Researcher: The target is 2',3'-cyclic-nucleotide 2'-phosphodiesterase from Eubacteriales, possibly just one domain of it: MILVDFHAEATSEKGALAWYLDGRAAAVWGTHTHVPTADCQVLPQGTGFVTDLGMTGPALSVLGIRPQQSVNLFLGGLPSRYEAAEGPCKLESVIFSIDTETKKCISAERLDIRE

The starting design is a 63-residue minibinder: QERPAPVTPSPPVTERIRRFIRRELRRLARERGVTPILSDHGGEVRVYRSRRGEPIRVIQIRQ

Here is the predicted structure of the unmutated complex.
């Protein structure tokens, strides 16, 4: 059974890889952007797919980082060592249900948890 | 002239975040009967076993 974690910025590359592997991998999921996508699905030949899982870490954050640090950088401020944001955490994920006999994905379902 | 590719920043992982992850992964394994797979983005190829002992090959492709 083959599962692929594709860490890439470009959504088109993640989609292209998943379609290329359709029927040959049980699941292909993207990471990198830290923004979860609403496109989880099972492709026609039985490969589970989502463009981006999202992130696990502080929910009230810019990609896990204290919002003020991100804002300051965009306003031309001096870069600083990134710090984890305060507050409650979130977990953004997808559950792929895979038939171990056929090695095909049966369903793909987002599972997003907030504290 | 040519710069190395920019390192994509990973969010800092504090002990509070680690405890949250461990707690939720344990709960999911217990309540949903799922095998959690945590991506660390470290470029490792991980092999996960199915419930029948079949190895599951995780292939991570970096840009």
């Amino acid at each position: 059974m083959i599962l692929v974690d594709f860490h890439a910025e470009a959504t088109s590359e993640k989609g292209a890889l998943a379609w290329y592997l359709d029927g040959r991998a049980a699941a292909v999921w993207g990471t990198h952007t830290h923004v979860p996508t609403a496109d989880c699905q099972v492709l026609p030949q039985g490969t589970g797919f989502v463009t981006d899982l999202g992130m696990t870490g502080p929910a009230l954050s810019v990609l896990g980082i204290r919002p003020q640090q991100s804002v300051n950088l965009f306003l031309g401020g001096l870069p600083s060592r990134y710090e984890a944001a305060e507050g409650p955490c979130k977990l953004e994920s997808v559950i792929f249900s895979i038939d171990t006999e056929t090695k095909k994905c049966i369903s793909a379902e987002r599972l997003d948890i907030r504290e | 002239q040519e710069r190395p590719a920019p390192v994509t920043p990973s969010p800092p992982v504090t002990e509070r975040i680690r405890r949250f992850i461990r707690r939720e992964l344990r709960r999911l394994a217990r309540e949903r009967g799922v095998t959690p797979i945590l991506s660390d983005h470290g470029g490792e190829v991980r092999v996960y076993r199915s419930r029948r002992g079949e190895p599951i090959r995780v292939i991570q492709i970096r840009q």

Where does it sit?

Modeller: Its last strand pairs with the target's first, from Met1 to His7, and its helix lies across the target's Thr56, Leu91 and Ile113. Nothing here is measured in a lab; structures and outcomes alike are computed. The best design so far serves as the template. Changed residues are always the binder's, and the partners they touch are the target's.

Researcher: In the first round, helix residue Phe20 lies against Thr56, Cys89, Lys90, Leu91 and Glu115. In the last strand, Glu54 forms a salt bridge with Lys103, and Arg57 pairs with the backbone of Met1 and Leu3. What happens if we go with Phe20 to Arg, Glu54 to Asp and Arg57 to His?

Modeller: Predicted binding gets weaker. The variant cannot be placed reliably, so its contacts are unknown. A charge may suit Phe20's partly nonpolar patch poorly.

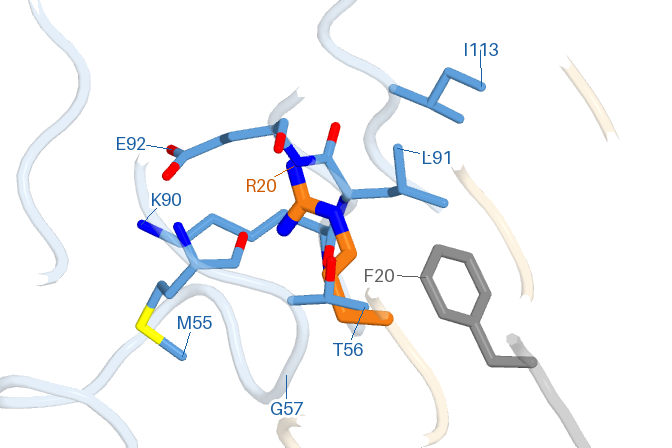
Phe20 to Arg, overlaid on the earlier pose near Thr56, Lys90 and Leu91, with the old side chain gray, the new one orange and target residues blue. Dashes in these pictures mark polar contacts in a single prediction; a bond that most other predictions lack is treated as absent in the text.

Researcher: Ala5 and Pro6, in the first strand, have no steady partners, while loop residue Pro11 touches His34 and Gly64. Would Ala5 to Val, Pro6 to Leu and Pro11 to Tyr bind more weakly or more strongly?

Modeller: Much more strongly, by prediction, and this becomes the template. The pose shifts: Val5 pairs with Phe96's backbone, Leu6 rests on Ser93 and Ile95, and Tyr11 only grazes His34 and Thr56. The binder's Gln1 now bonds to Thr100. Valine favors strands and leucine supplies the backbone NH that proline lacks, which may encourage this new pairing.

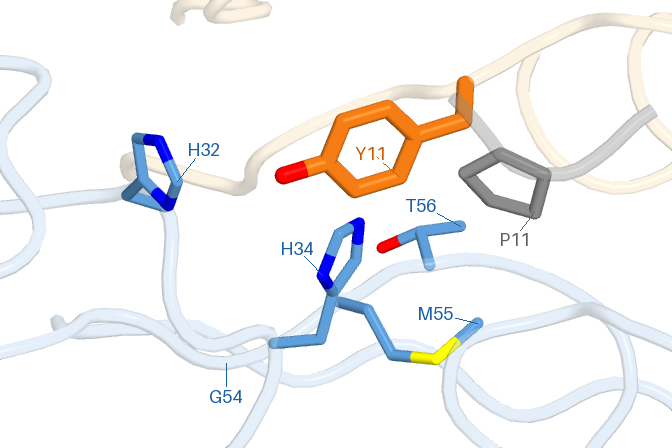
Pro11 to Tyr near His34 and Thr56, with the old binder overlaid on the new pose.

Researcher: In the first strand Glu2 touches Ile106; in the last, Gln60 touches Asp5. Do Glu2 to Arg and Gln60 to His bring stronger binding?

Modeller: No, modelled binding weakens. Arg2 keeps Ile106 and His60 hydrogen-bonds to Asp5, but the binder's Pro9 loses its backbone bond to Thr56. The cause is unclear.

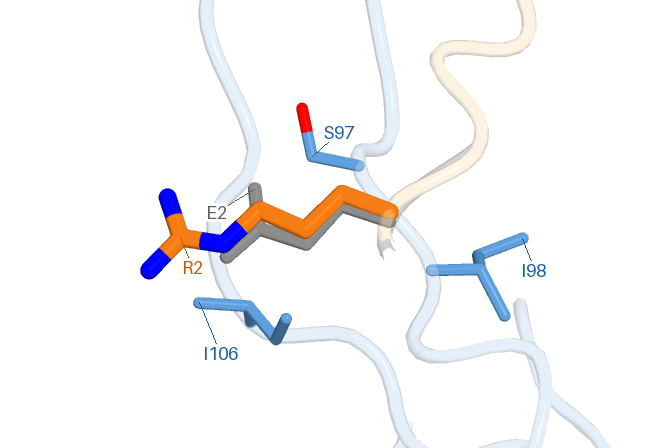
Glu2 to Arg beside Ser97, Ile98 and Ile106.

Researcher: Loop residue Val34 touches Ile95, Ser39 in the second strand hydrogen-bonds to Asp5, and Glu54 engages Met1 and Lys103. What happens with Val34 to Ile, Ser39 to Ala and Glu54 to Asp?

Modeller: Expected binding drops. Ile34 hardly reaches Ile95, Ala39 trades the hydrogen bond for contact with Trp29, and the shorter Asp54 keeps the salt bridge but loses Met1. These small losses may add up.

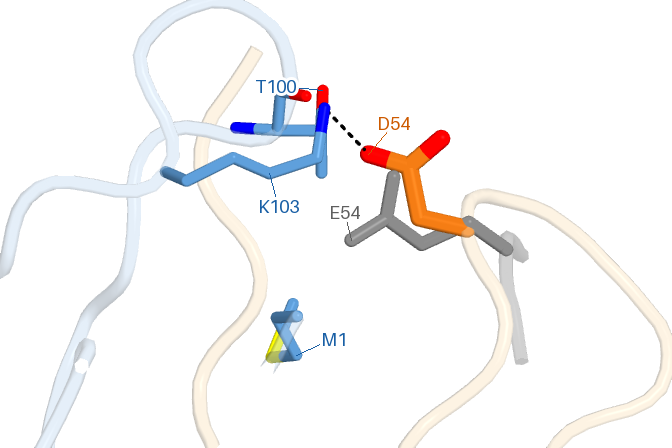
Glu54 to Asp near Met1, Thr100 and Lys103.

Researcher: In the first strand, Arg3 pairs with Ile98's backbone, and Thr8 bonds to Thr56 and Glu92 while touching Leu91 and Ser93. Gln60 meets Asp5. Would Arg3 to Phe, Thr8 to Ser and Gln60 to Asn be weaker or stronger?

Modeller: Much weaker, in the prediction. Phe3 pairs with Phe96 instead, Ser8 has no steady partner, and Asn60 just brushes Asp5. The strand seems to slip out of register.

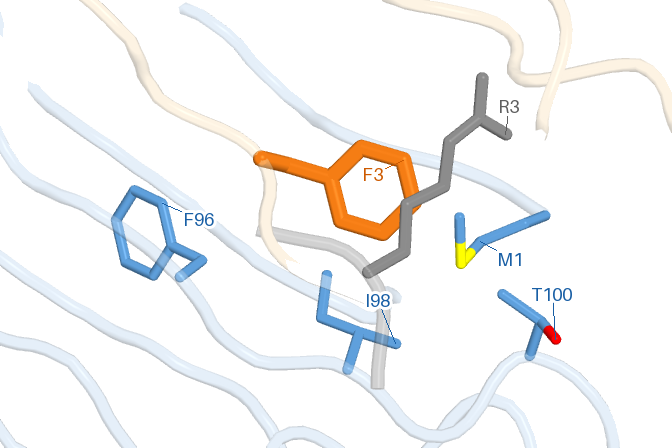
Arg3 to Phe near Met1, Phe96 and Ile98, with the old binder overlaid on the new pose.

Researcher: Arg3 pairs with Ile98, and Glu54 holds Met1 and Lys103. Ile61, in the last strand, touches Val4 and Phe6 and pairs with Asp5 and His7. Do Arg3 to Asn, Glu54 to Arg and Ile61 to Val strengthen binding?

Modeller: No, predicted binding weakens sharply. Asn3 and Val61 keep their backbone bonds, but the smaller Val61 loses Val4. Arg54 gives up Met1 and the salt bridge, plausibly because Lys103 repels it.

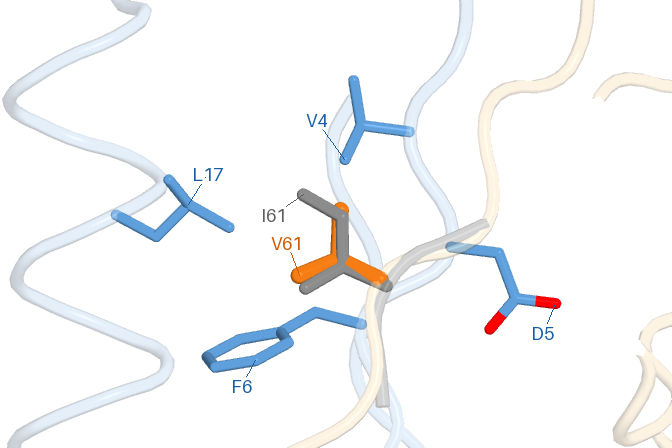
Ile61 to Val beside Val4, Asp5 and Phe6.

Researcher: Glu2 touches Ile106, and Arg3 pairs with Ile98. What happens with Glu2 to Arg and Arg3 to Asp?

Modeller: Nothing really; predicted binding is roughly unchanged, so the template stays. Both contacts survive and Asp3 adds Met1 and Thr100, while the binder's Pro9 loses Gly54 and Thr56. Gains and losses may cancel.

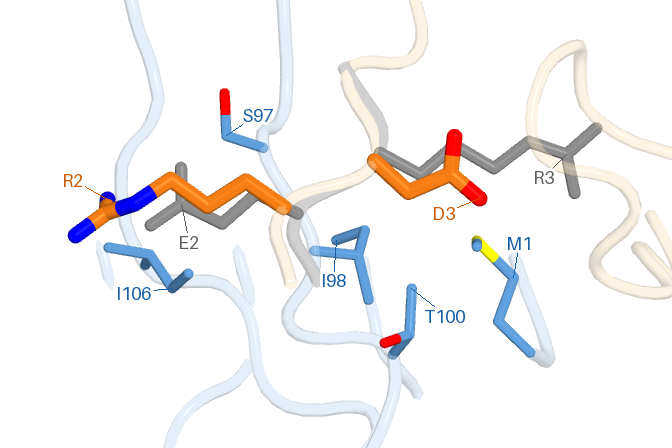
Arg3 to Asp and Glu2 to Arg near Met1, Ile98 and Ile106.

Researcher: Phe20 covers the patch around Leu91, and last-strand Val58 touches Leu3 and Trp29. Terminal Gln63 meets Phe6, His7 and Ala8. Would Phe20 to Tyr, Val58 to Ala and Gln63 to Leu be weaker or stronger?

Modeller: Weaker, most likely, going by the prediction. Tyr20 keeps the patch and bonds to Leu91's backbone, but Ala58 loses Leu3 and Leu63 has no steady partner. The loosened last strand may outweigh the added bond.

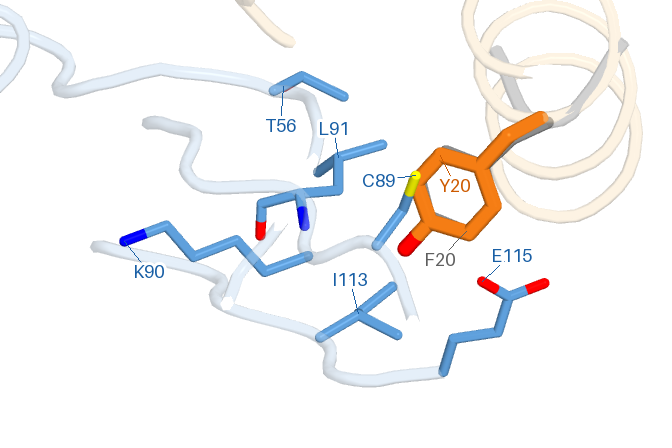
Phe20 to Tyr among Thr56, Cys89, Leu91 and Glu115.

Researcher: Arg3 pairs with Ile98, and loop residue Pro12 has no steady partner. Do Arg3 to Asp and Pro12 to Arg bring stronger binding?

Modeller: Yes, stronger binding is predicted, and both enter the template. Asp3 keeps the pairing and adds Met1 and Thr100, while Arg12 stays free. The binder's Leu6 gains Leu111, though its Thr8 loses hydrogen bonds. The strand may sit better, but Asp3 also appeared in a neutral round, so neither change earns sole credit.

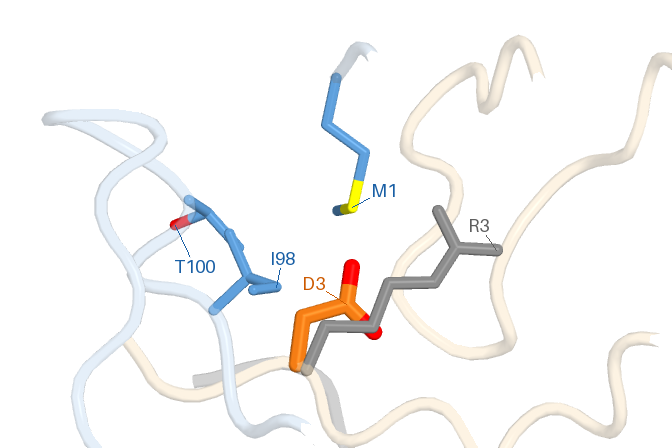
Arg3 to Asp beside Met1, Ile98 and Thr100.

Researcher: Asp3 now meets Met1, Ile98 and Thr100, while Pro4 skims Ile95, Phe96 and Ser97. What happens with Asp3 to Asn and Pro4 to Tyr?

Modeller: Modelled binding gets much weaker. Asn3 moves to Ile95 and Ser97, and Tyr4 takes over the Phe96 backbone pairing from the binder's Val5. This suggests another slip in register.

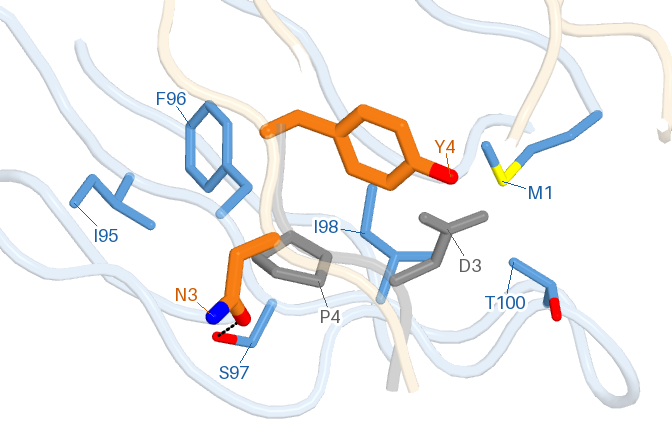
Asp3 to Asn and Pro4 to Tyr along Ile95 to Ile98, with the old binder overlaid on the new pose.

Researcher: Asp3 has those same partners, Leu6 touches Ser93, Ile95 and Leu111, and Phe20 covers its patch. Would Asp3 to Ala, Leu6 to Phe and Phe20 to Leu be weaker or stronger?

Modeller: Far weaker, as computed. Ala3 keeps only its backbone pairing, Phe6 retains leucine's partners, and Leu20 loses Thr56, Lys90 and Leu91. Leucine may be too small to span that surface.

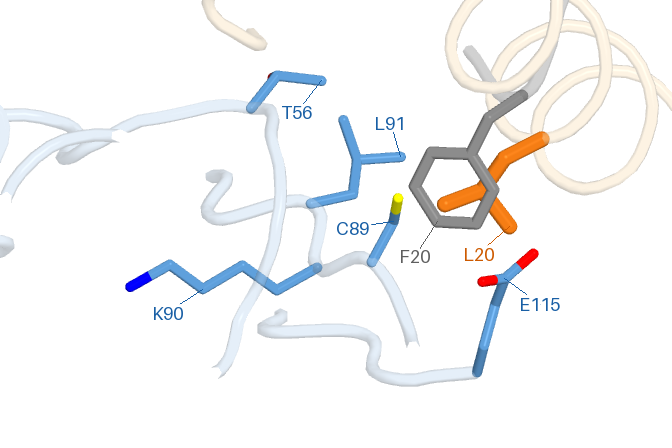
Phe20 to Leu near Thr56, Cys89, Leu91 and Glu115.

Researcher: Along the helix, Phe20 covers its patch, Glu24 grazes Leu91 and Ile113, and Arg32 grazes Leu111. Do Phe20 to Leu, Glu24 to His and Arg32 to Gln strengthen binding?

Modeller: No, predicted binding falls steeply. Leu20 only brushes Glu115, His24 has no steady partner, and Gln32 stays marginal. Losing the ring is again a plausible cause, though it is never changed alone.

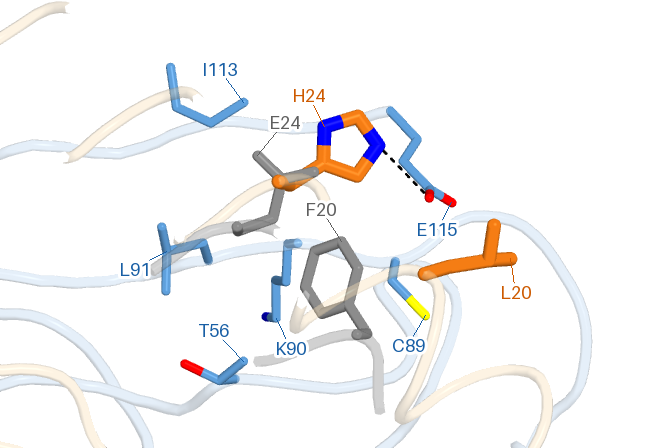
Phe20 to Leu and Glu24 to His near Leu91, Ile113 and Glu115.

Researcher: Glu2 touches Ile106, loop residue Val13 grazes Thr56, and Ser39 bonds to Asp5. What happens with Glu2 to Tyr, Val13 to Ile and Ser39 to Phe?

Modeller: Expected binding gets weaker. Tyr2 adds Asp99, Ile13 loses touch, and Phe39 leaves Asp5 for Trp29 and Leu53. As with Ala39, nonpolar contact may not make up for the hydroxyl's bond.

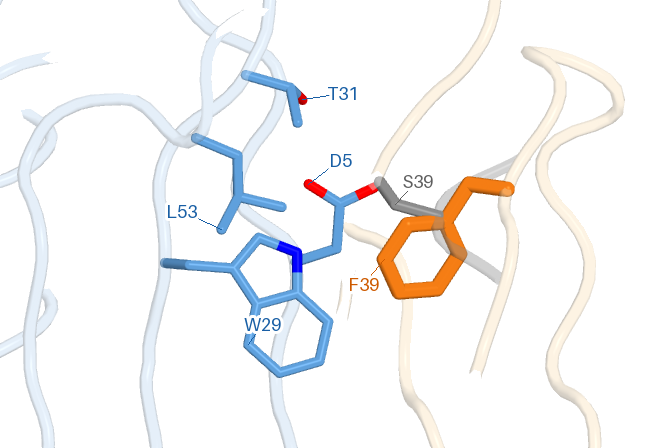
Ser39 to Phe near Asp5, Trp29 and Leu53.

Researcher: First-strand Val7 nestles against Trp29, Leu53 and Phe96 and pairs with Val94. Ile17, in the helix, touches Thr56 and Gly57. Would Val7 to Trp and Ile17 to Leu be weaker or stronger?

Modeller: Much weaker, by prediction. The pose shifts and Trp7 has no steady partner, although Leu17 keeps its contacts and adds Cys89. Tryptophan probably overfills valine's space.

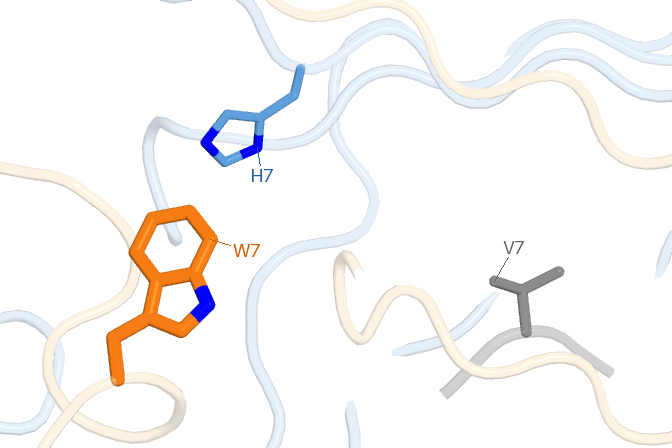
Val7 to Trp with the target's His7, the old binder overlaid on the new pose.

Researcher: Pro4 skims Ile95 to Ser97, and helix residue Leu25 grazes Leu91. Do Pro4 to Gln and Leu25 to Pro bring stronger binding?

Modeller: No, modelled binding weakens greatly. Gln4 bonds to Ser97 and Pro25 touches Leu91, but the binder's Ile17 loses Thr56. A proline in mid-helix may distort it.

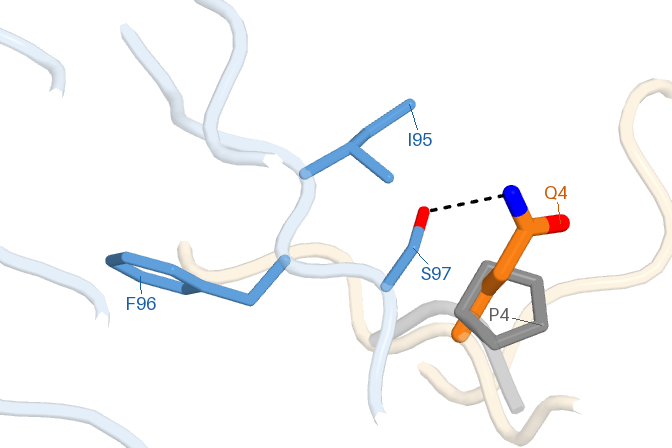
Pro4 to Gln beside Ile95, Phe96 and Ser97.

Researcher: Helix residue Ile21 touches Thr56, loop residue Asp40 grazes Asp5, and last-strand Ile56 meets Met1 and Leu3. What happens with Ile21 to Leu, Asp40 to Leu and Ile56 to Val?

Modeller: Predicted binding gets weaker. All three keep their partners, so their own contacts don't explain it. The binder's neighboring His41 does lose Asp5, which may contribute.

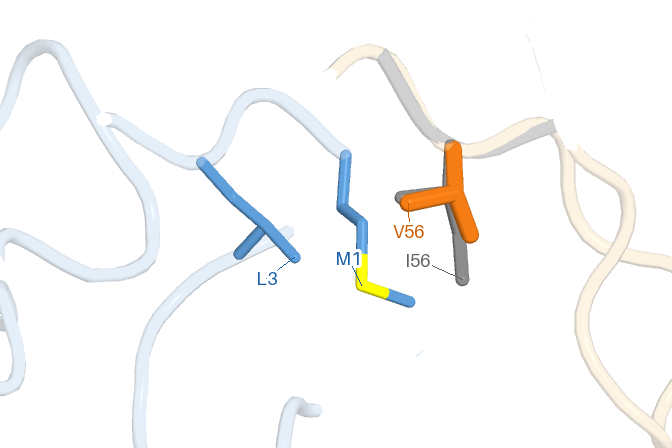
Ile56 to Val beside Met1 and Leu3.

Researcher: Val7 sits against Trp29, Leu53 and Phe96. His41 bonds to Asp5 and touches His7, and Arg57 pairs with Met1 and Leu3 while touching Ile2. Would Val7 to Leu, His41 to Gln and Arg57 to His be weaker or stronger?

Modeller: Far weaker, as modelled. The pose shifts, Leu7 and Gln41 lack steady partners, and His57 keeps only the backbone pairing. Both larger replacements for Val7 disengage, suggesting a tight fit there.

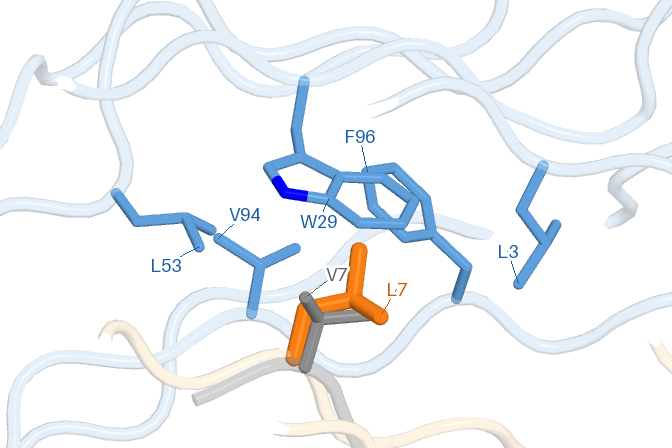
Val7 to Leu near Trp29, Leu53 and Phe96.

Researcher: In the helix, Arg27 grazes Ile113, Leu28 rests on Leu111 and Ile113, and Arg32 grazes Leu111. Do Arg27 to Lys, Leu28 to Met and Arg32 to Phe strengthen binding?

Modeller: No, predicted binding weakens. Met28 keeps both partners, while Lys27 and Phe32 have no steady ones. Such slight contact losses leave the reason uncertain.

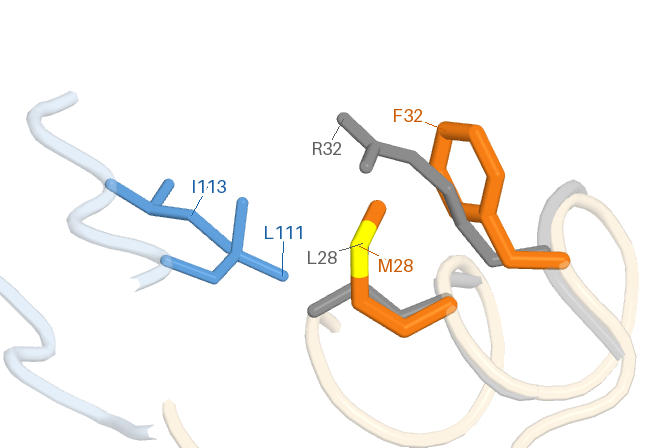
Leu28 to Met and Arg32 to Phe near Leu111 and Ile113.

Researcher: Which design comes out best?

Modeller: The one carrying Ala5 to Val, Pro6 to Leu, Pro11 to Tyr, Arg3 to Asp and Pro12 to Arg. It is predicted to bind far better than the start, with a confidently modelled interface.

Its sequence is: QEDPVLVTPSYRVTERIRRFIRRELRRLARERGVTPILSDHGGEVRVYRSRRGEPIRVIQIRQ

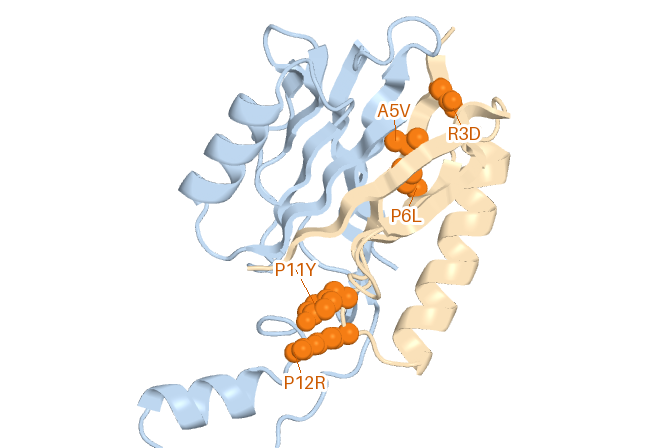
The whole final complex, with the target pale blue, the binder pale orange and side chains that differ from the start as orange spheres.

Researcher: What does this target want from a binder?

Modeller: The predictions favor backbone pairing along two target strands, Met1 to His7 and Val94 to Thr100. In the binder's first strand, they favor Val5, Leu6 and a compact Val7, which fits against the target's Trp29, Leu53 and Phe96. In its last, they favor branched nonpolar residues at 56, 58 and 61, and glutamate at 54 facing the target's Lys103. The helix appears to need an aromatic ring at 20 and a nonpolar side chain at 28, while the binder's Ser39 and His41 supply hydrogen bonds to the target's Asp5.

The predictions disfavor bulk at binder position 7, positive charge at 54, a smaller residue at 20, proline within the helix and anything that shifts the first strand's register. Every round combines changes, so each single-position preference remains an inference.